How can a nanobody grip a patch where exposed nonpolar side chains sit among charges of both signs? That is the problem posed by this site on the UPF0282 protein Pars_1056 from Pyrobaculum arsenaticum. Its helices and loops mix aromatic rings, leucines and alanines with arginines and acidic residues, so a binder has to cover greasy surface without leaving buried charges unpaired. None of the binders here has been made or assayed, and all structures and effects on binding are predictions.

Target sequence: MEILPVGEESLGVRSMCLYVETRDVRILFDAGVSLAPRRFGLPPHPRELERARSVRGEIVRLAQQADIITVSHYHRDHFTPWYPSVYMATDGETYKKVYGGKKVLMKSPADLNWSQRRRHYGLAKALQEAGAKAVYADGGEWRIGGTVIRASPPLWHGPAGSKTGRVIAFAVSDGEERLVFVPDVEGPVEPEPVAFLEEVKPTVVVVGGPPTYLGWELERALQRLTEIIDIGPHTLVLAHHLLRDLAWREKIEAVLQRAEKRGVRVATYAGLLGRKDELLEAMRRDLYAAEPAAAQPAEEGIDEGD

Starting nanobody: QVQLVESGGALVQPGGSLRLSCAASGFTFSEYAMRWYRQAPGKEREWVAGISSGGSYTSYEDSVKGRFTISRDDARNTVYLQMNSLKPEDTAVYYCAAYTYDSWGSTYDYWGQGTQVTVSS

The two are predicted to dock like this:
Amino acid sequence: MEILPVGEESLGVRSMCLYVETRDVRILFDAGVSLAPRRFGLPPHPRELERARSVRGEIVRLAQQADIITVSHYHRDHFTPWYPSVYMATDGETYKKVYGGKKVLMKSPADLNWSQRRRHYGLAKALQEAGAKAVYADGGEWRIGGTVIRASPPLWHGPAGSKTGRVIAFAVSDGEERLVFVPDVEGPVEPEPVAFLEEVKPTVVVVGGPPTYLGWELERALQRLTEIIDIGPHTLVLAHHLLRDLAWREKIEAVLQRAEKRGVRVATYAGLLGRKDELLEAMRRDLYAAEPAAAQPAEEGIDEGD
Amino acid sequence: QVQLVESGGALVQPGGSLRLSCAASGFTFSEYAMRWYRQAPGKEREWVAGISSGGSYTSYEDSVKGRFTISRDDARNTVYLQMNSLKPEDTAVYYCAAYTYDSWGSTYDYWGQGTQVTVSS
Repeated sequence: MEILPVGEESLGVRSMCLYVETRDVRILFDAGVSLAPRRFGLPPHPRELERARSVRGEIVRLAQQADIITVSHYHRDHFTPWYPSVYMATDGETYKKVYGGKKVLMKSPADLNWSQRRRHYGLAKALQEAGAKAVYADGGEWRIGGTVIRASPPLWHGPAGSKTGRVIAFAVSDGEERLVFVPDVEGPVEPEPVAFLEEVKPTVVVVGGPPTYLGWELERALQRLTEIIDIGPHTLVLAHHLLRDLAWREKIEAVLQRAEKRGVRVATYAGLLGRKDELLEAMRRDLYAAEPAAAQPAEEGIDEGD
Repeated sequence: QVQLVESGGALVQPGGSLRLSCAASGFTFSEYAMRWYRQAPGKEREWVAGISSGGSYTSYEDSVKGRFTISRDDARNTVYLQMNSLKPEDTAVYYCAAYTYDSWGSTYDYWGQGTQVTVSS
């Protein structure tokens, strides 16, 4: 199994895009990238805009090689929109280059909030226009040669009942490795994502960590991460929300110490690539202080997904 | 009292090299991003290069990319500009500046007095 990190906060953007190749299938997980329209009272810095365009180029290139593309949920950093956007680095043709002729495993529209229903409707129509073969993946299983792909039932995006809604996770087994992609569970906080992981018994876990930058209580998320470590993967990738905070390692130090004692490697996407973390959103004030930038009007609407 | 003092300006031939230094005092240097600006005769002051607090991000104006390198030594409260492959259009007074943003997006800045760089055959 070959694992290629594509986009994440440690790579300078909002994303969890991951490319996975087995002997039998090539999968691009969540082909999305975005930038926060406001952080510390500031719009994206030109360096962030340049990085988003670079990551979008890689998403397009890898999507053309992929057999399957996933949509775990309907937040804009997890899919490619059908319209031009500066903050998602798209033009009106980008979605055709990403989804054209592809099999798309996507979360069903059941139990979506109002804004996510609109995005689902728009994306479903765009996928049809691009000639994509979309399938609602919730709880499903697919066998492609020696590779098995499973989708979880809907999981909470953070605490149960959160306005952020629900996501699906994906497990991929090629007989040697078992990778689970668990986006935007914010830790996790709820027990159901851990129960899914315990059922799969993964060798590699890629998880959306807790949003440490929001100053929320972390006790439940730290407990869940300890439970994931105790399942015994050889690698735990902590991704996404926690990487919007320069102090993330300090805030989860107990989890890192447990992983070390258990022989579990903890990495970011940048760490998997042998690169230094580049937390550009968390550094936005520092970027503006070092480099003057002309004020830019926000192009993105206020309808940014949770 | 805040001070930024540039040094190292000189007359050099085209294609030559020069290293500018800016020594800082009177503020917490490590908390500030540092910038170099330049002003040629009859022109407006322009940004040349910048380095973040902590030194993890550097950026350059397009005409100097690949020729100039900004660096900082927080132990000595000093920022540097290494200038290579100098051209006549690099002739200017070079200014050091310190910048920071607060949590509300407001800016705070300090400026040096400048050092003259002349590139002439």

Residues are numbered sequentially along each chain, with no antibody numbering scheme. Each mutant is built from, and compared with, the best design so far, called the working design. At first this is the starting nanobody, which has no reliable modelled position on the target.

## Mutant 1: three changes in CDR3

What do T100V, W104S and T107Y do in the binder's CDR3 loop? Their predicted effect is negative, and the starting design is retained. The mutations replace a hydroxyl with a methyl, remove a large indole and add a phenol ring. Neither version settles convincingly on the target, so no contact can be blamed.

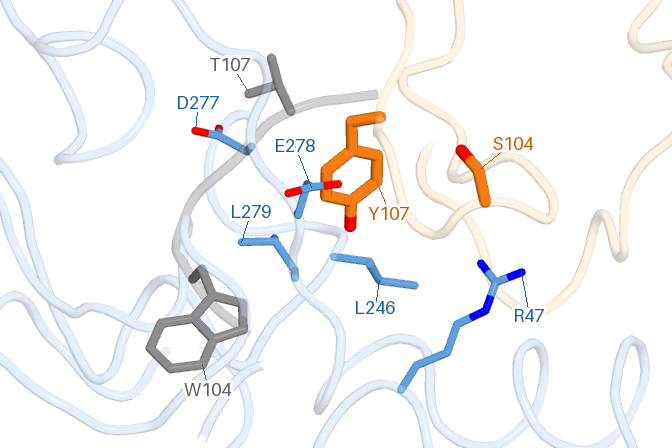
T107Y and W104S near target Arg47, Leu246, Asp277, Glu278 and Leu279, with the old binder laid onto the new pose, old side chains in gray, new ones in orange and target residues in blue. Throughout, dashed lines are the polar contacts of just the one model drawn; the text goes by what most predictions agree on, which may be fewer bonds.

## Mutant 2: CDR2 and CDR3 together

How does S56T in CDR2 fare alongside T100E and W104S in CDR3? This mutant underperforms in silico and is dropped. Its placement is also too uncertain to interpret. Both mutants so far lose the binder's Trp104, but the accompanying mutations prevent a verdict on that ring.

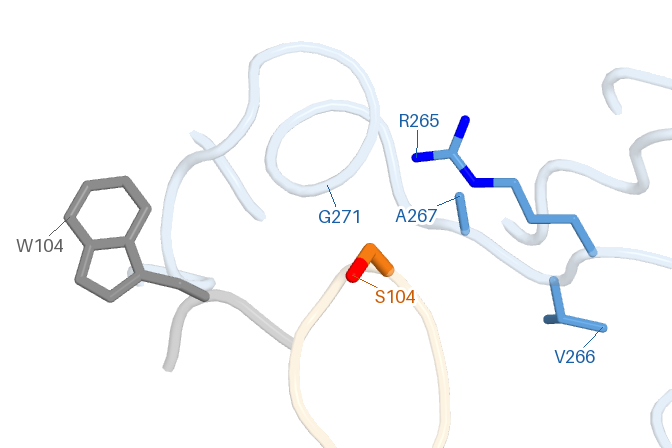
W104S near target Arg265, Val266, Ala267 and Gly271, with the old binder laid onto the new pose.

## Mutant 3: an acid and a ring

What happens when CDR3 takes S103E and T107Y? The modelled interface improves greatly, and this becomes the working design.

The nanobody now has a defined position, with its Glu103 grazing target Phe40, Gly41 and Arg285. A carboxylate could be attracted to that arginine, although no salt bridge appears. Binder Tyr107 makes no lasting contact with the target, so any contribution may come through the shape of the loop. These light contacts hardly explain so large a gain, and neither mutation can take the credit alone.

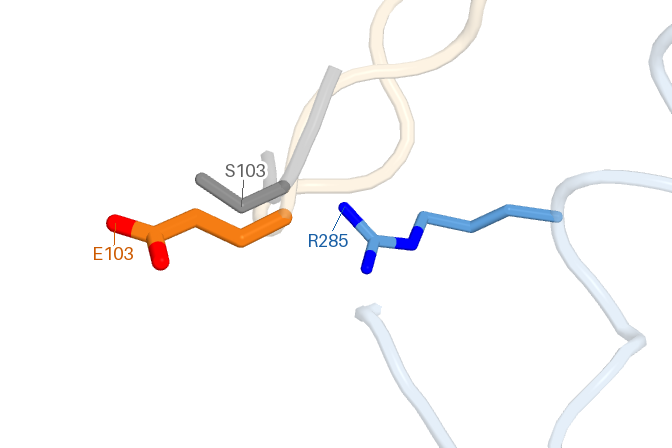
S103E beside target Arg285.

## Mutant 4: smaller side chains in CDR3

What follows from E103S, W104S and Y107T? The modelled interface deteriorates sharply, and the mutant is discarded. It amounts to the starting sequence with only W104S added.

Binder Ser103 still brushes target Phe40 and Arg285, and Ser104 brushes Phe40, but both lose touch with Gly41. The backbone hydrogen bond between binder Gly105 and target Phe40 also disappears. Since Gly105 itself is unchanged, the loop has probably shifted.

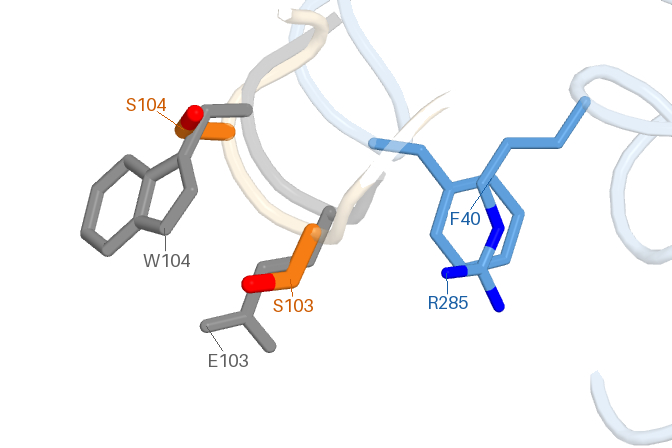
E103S and W104S with target Phe40 and Arg285.

## Mutant 5: three serines

What if E103S and W104S come with E31S in CDR1 instead? The combination is predicted to be harmless, though it offers no reason to replace the working design.

Binder position 31 stays clear of the target, and the CDR3 serines keep the light contacts of their predecessors, including those with target Gly41. Evidently Glu103 and Trp104 are dispensable in this setting. The contrast with mutant 4 suggests that the binder's Tyr107 matters, although the two mutants also differ at position 31.

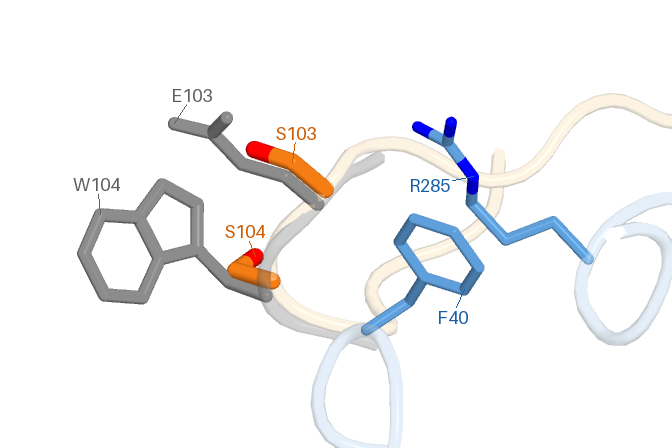
The E103S and W104S mutations next to target Phe40 and Arg285.

## Mutant 6: positions 100, 103 and 104

How do the CDR3 mutations T100R, E103Y and W104S perform? Their predicted effect is neutral, and they are not kept.

Binder Tyr103 rests against target Phe40 and Arg285 and hydrogen-bonds to the arginine, where glutamate only grazed them. Position 100 remains out of contact, and Ser104 skims target Phe40 and Gly41 as tryptophan did. A phenol suits both aromatic and guanidinium neighbours, yet the closer contact brings no net gain in this combination.

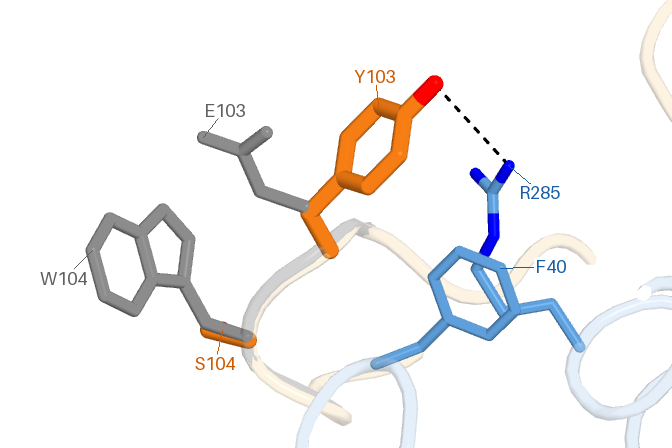
E103Y and W104S with target Phe40 and Arg285.

## Mutant 7: positions 103, 104 and 106

What comes of joining E103S and W104S to S106Y? The set is predicted to be harmful, so the working design stands.

The serines preserve the glancing contacts with target Phe40, Gly41 and Arg285, and binder position 106 engages nothing before or after, so the contacts leave the loss unexplained. Because mutant 5 tolerates the same serines, a ring at 106 may disturb CDR3, but that mutant also carries E31S.

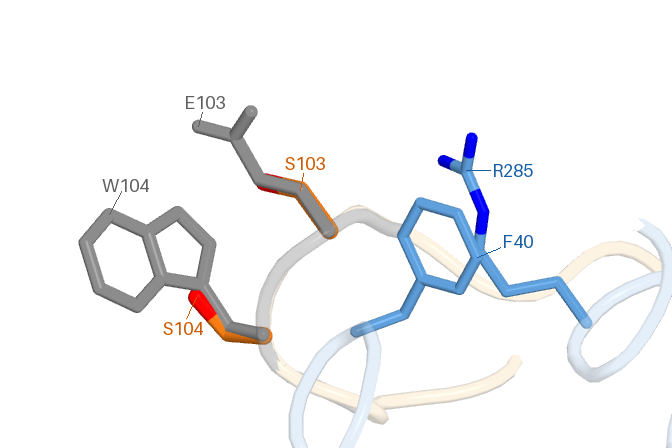
E103S and W104S shown against target Phe40 and Arg285.

## Mutant 8: two charges and a tyrosine

What is the effect of S53R in CDR2 with T100Y and W104E in CDR3? This mutant outperforms the working design in silico, and all three mutations are carried forward.

Binder Ser53 only just reaches target Asp286, whereas the longer, positive Arg53 forms a salt bridge with it. The arginine also lies near target Arg285, where like charges may offset some of the attraction. Binder Tyr100 has no persistent target partner, and Glu104 keeps the faint contact with Phe40 and Gly41. The salt bridge is the most visible explanation, but no mutant tests it alone.

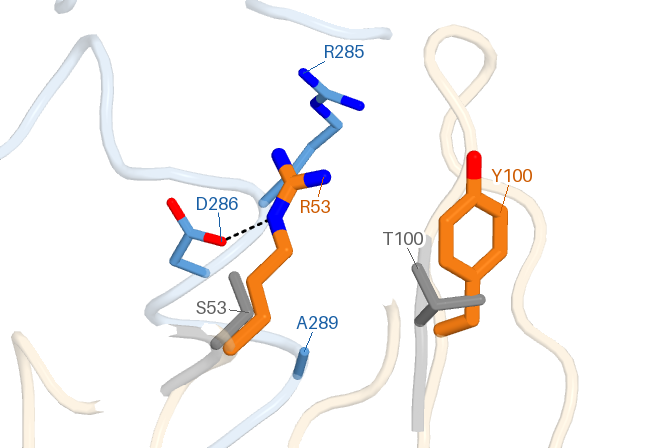
S53R and T100Y with target Arg285, Asp286 and Ala289.

## Mutant 9: tryptophan at 102

What does D102W do on its own in CDR3? The predicted effect is strongly negative, and the binder keeps Asp102.

The aspartate lightly touches target Phe40 and Arg285, while the tryptophan finds no stable contact. Elsewhere, binder Tyr101 loses its packing against target Leu42, and binder Ser59 against target Glu291. The backbone hydrogen bond to target Phe40 passes from binder Gly105 to Glu104. This suggests that adding bulk or removing the carboxylate rearranges CDR3, with effects reaching as far as CDR2.

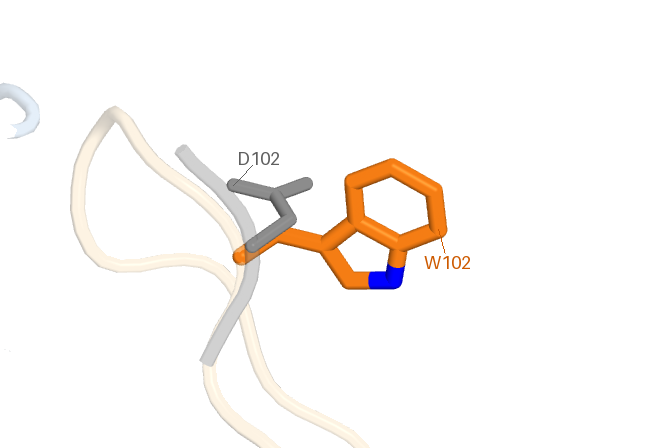
D102W, with no target residue near enough to be drawn.

## Mutant 10: one smaller, one larger

How does the binder respond to A33G in CDR1 and Y99W in CDR3? The modelled interface holds steady, and neither mutation is adopted.

Binder Ala33 nestles against target Ala289 and Ala290, but glycine, lacking the methyl, only grazes Ala289. Binder Trp99 lies against Ala289 as tyrosine did, and Ser52 gains packing with target Asp286. Small losses and gains may cancel.

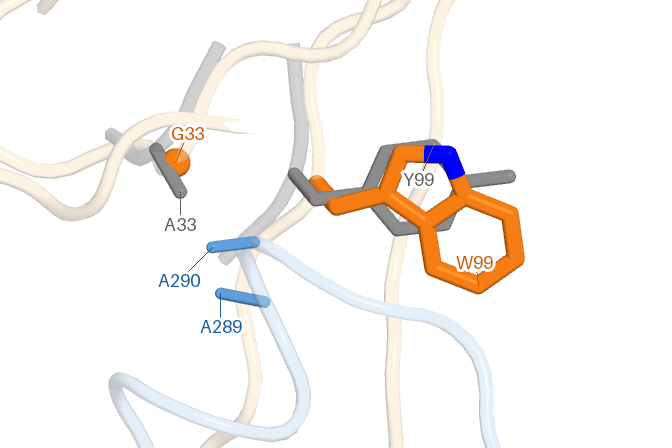
A33G and Y99W with target Ala289 and Ala290.

## Mutant 11: uncharged polar side chains

What do A33N in CDR1 and E104S and S106T in CDR3 bring? The mutant underperforms by a wide margin in silico and is set aside.

Binder Asn33 still sits against target Ala289 but loses Ala290. Ser104 keeps the light contacts with target Phe40 and Gly41, and Thr106 makes none. Losing Ala290 is unlikely to be the whole reason, since glycine loses it too in mutant 10. A larger, polar amide may fit poorly against the target's methyl groups, though the CDR3 mutations could share the blame.

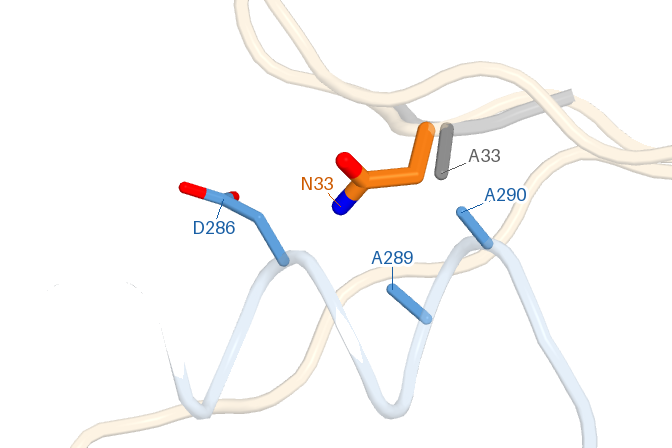
A33N among target Asp286, Ala289 and Ala290.

## Mutant 12: conservative exchanges

What results from S56T in CDR2 and K65R in the framework? The pair is predicted to be harmless but no help, leaving the working design unchanged.

Binder Thr56 skims target Met283 just as serine did. Arg65 brings its positive charge near target Arg47, while binder Ser59 gains a hydrogen bond to that same residue. Repulsion and bonding may balance, or both may be minor.

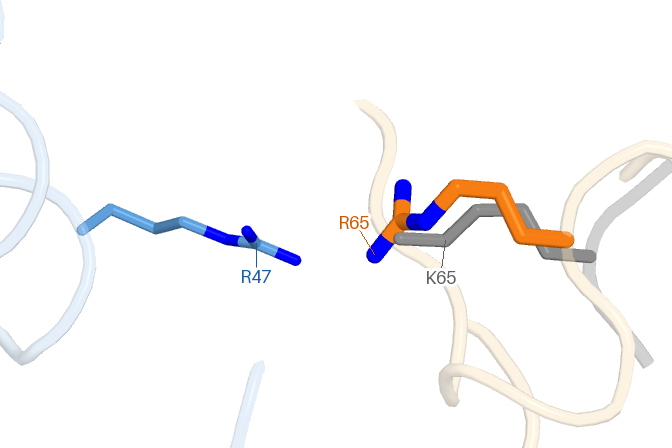
K65R near target Arg47.

## Mutant 13: framework charges

What happens when E61A and D62R replace two framework acids? The mutant performs on a par with the working design in silico and is not retained. Neither position holds a target contact in either version, which probably explains why such a large shift in charge matters so little.

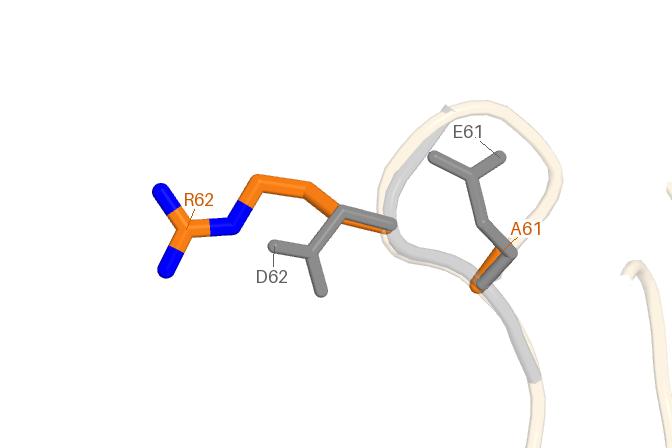
E61A and D62R, with no target residue close enough to show.

## Mutant 14: lysine at 106

How does the single CDR3 mutation S106K fare? It is predicted to be helpful and joins the working design.

The credit here belongs to one mutation, but the contacts do not explain it, since neither serine nor lysine consistently touches the target. A flexible positive side chain might steady a loop that carries the binder's acidic Asp102, Glu103 and Glu104. That inference is compatible with the uncharged tyrosine and threonine tried here, both in mutants that lose ground while carrying other changes.

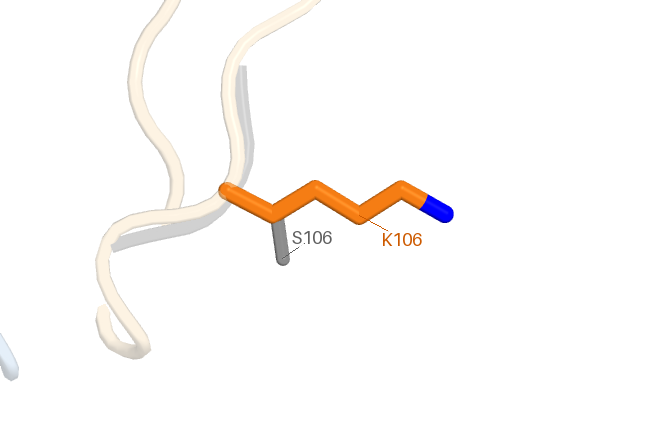
S106K, with no target residue within drawing range.

## Mutant 15: CDR1 and the framework

What do A33G and D62R do together? The predicted effect is negligible, and the working design stays. As in mutant 10, binder Gly33 gives up packing against target Ala289 and Ala290 for a slight touch of Ala289, while binder Ser52 settles against target Asp286. Binder Arg62 again has no target partner.

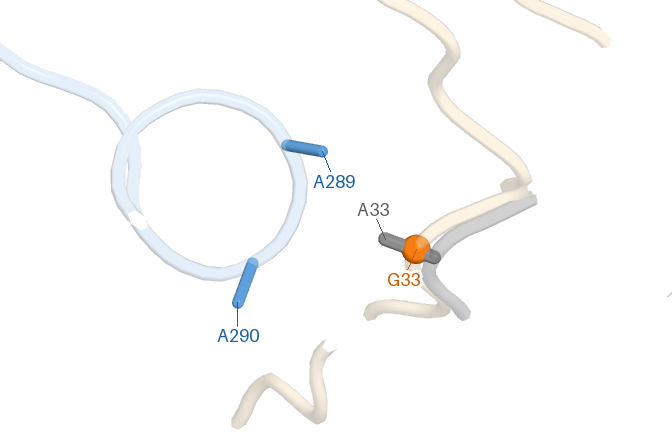
A33G beside target Ala289 and Ala290.

## What this target wants

The best design overall is mutant 14, which carries S53R, T100Y, S103E, W104E, S106K and T107Y. It far outperforms the start in silico, and its interface is predicted with confidence.

Final sequence: QVQLVESGGALVQPGGSLRLSCAASGFTFSEYAMRWYRQAPGKEREWVAGISRGGSYTSYEDSVKGRFTISRDDARNTVYLQMNSLKPEDTAVYYCAAYYYDEEGKYYDYWGQGTQVTVSS

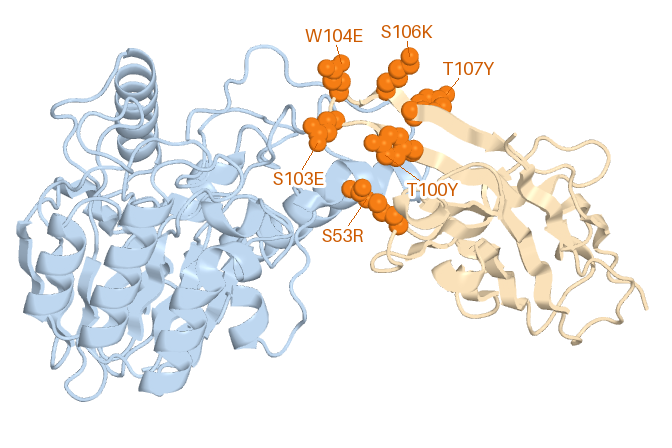
The whole final complex, with the target in pale blue, the binder in pale orange and the side chains that differ from the start as orange spheres.

Most of the modelled interface rests on residues present from the start. Binder Tyr101 lies against target Leu42, Arg285, Tyr288 and Ala289, while binder Tyr57 covers Leu287 and Ala290 and hydrogen-bonds to Arg47 and Glu291. Binder Arg35 bonds to the target backbone at Tyr288 and Ala289, Trp47 does so at Ala290, and both rest on Pro292. Binder Ser59 bonds to target Glu291, and binder Gly105 pairs its backbone with that of target Phe40. None of these is mutated, so the case for keeping them is structural only.

Around this core, the predictions favor alanine or glycine at binder position 33 and an aromatic ring at 99, facing the target's alanine patch. They favor keeping Asp102 and placing lysine at 106. Arg53, paired with target Asp286, and Tyr107 are favored too, though only as parts of combinations. Positions 103 and 104 accept varied side chains.

The predictions argue against tryptophan at 102 and, less certainly, asparagine at 33 or tyrosine at 106. They also favor preserving the shape of CDR3, since both mutants that lose the bond from binder Gly105 to target Phe40 are predicted to bind far worse.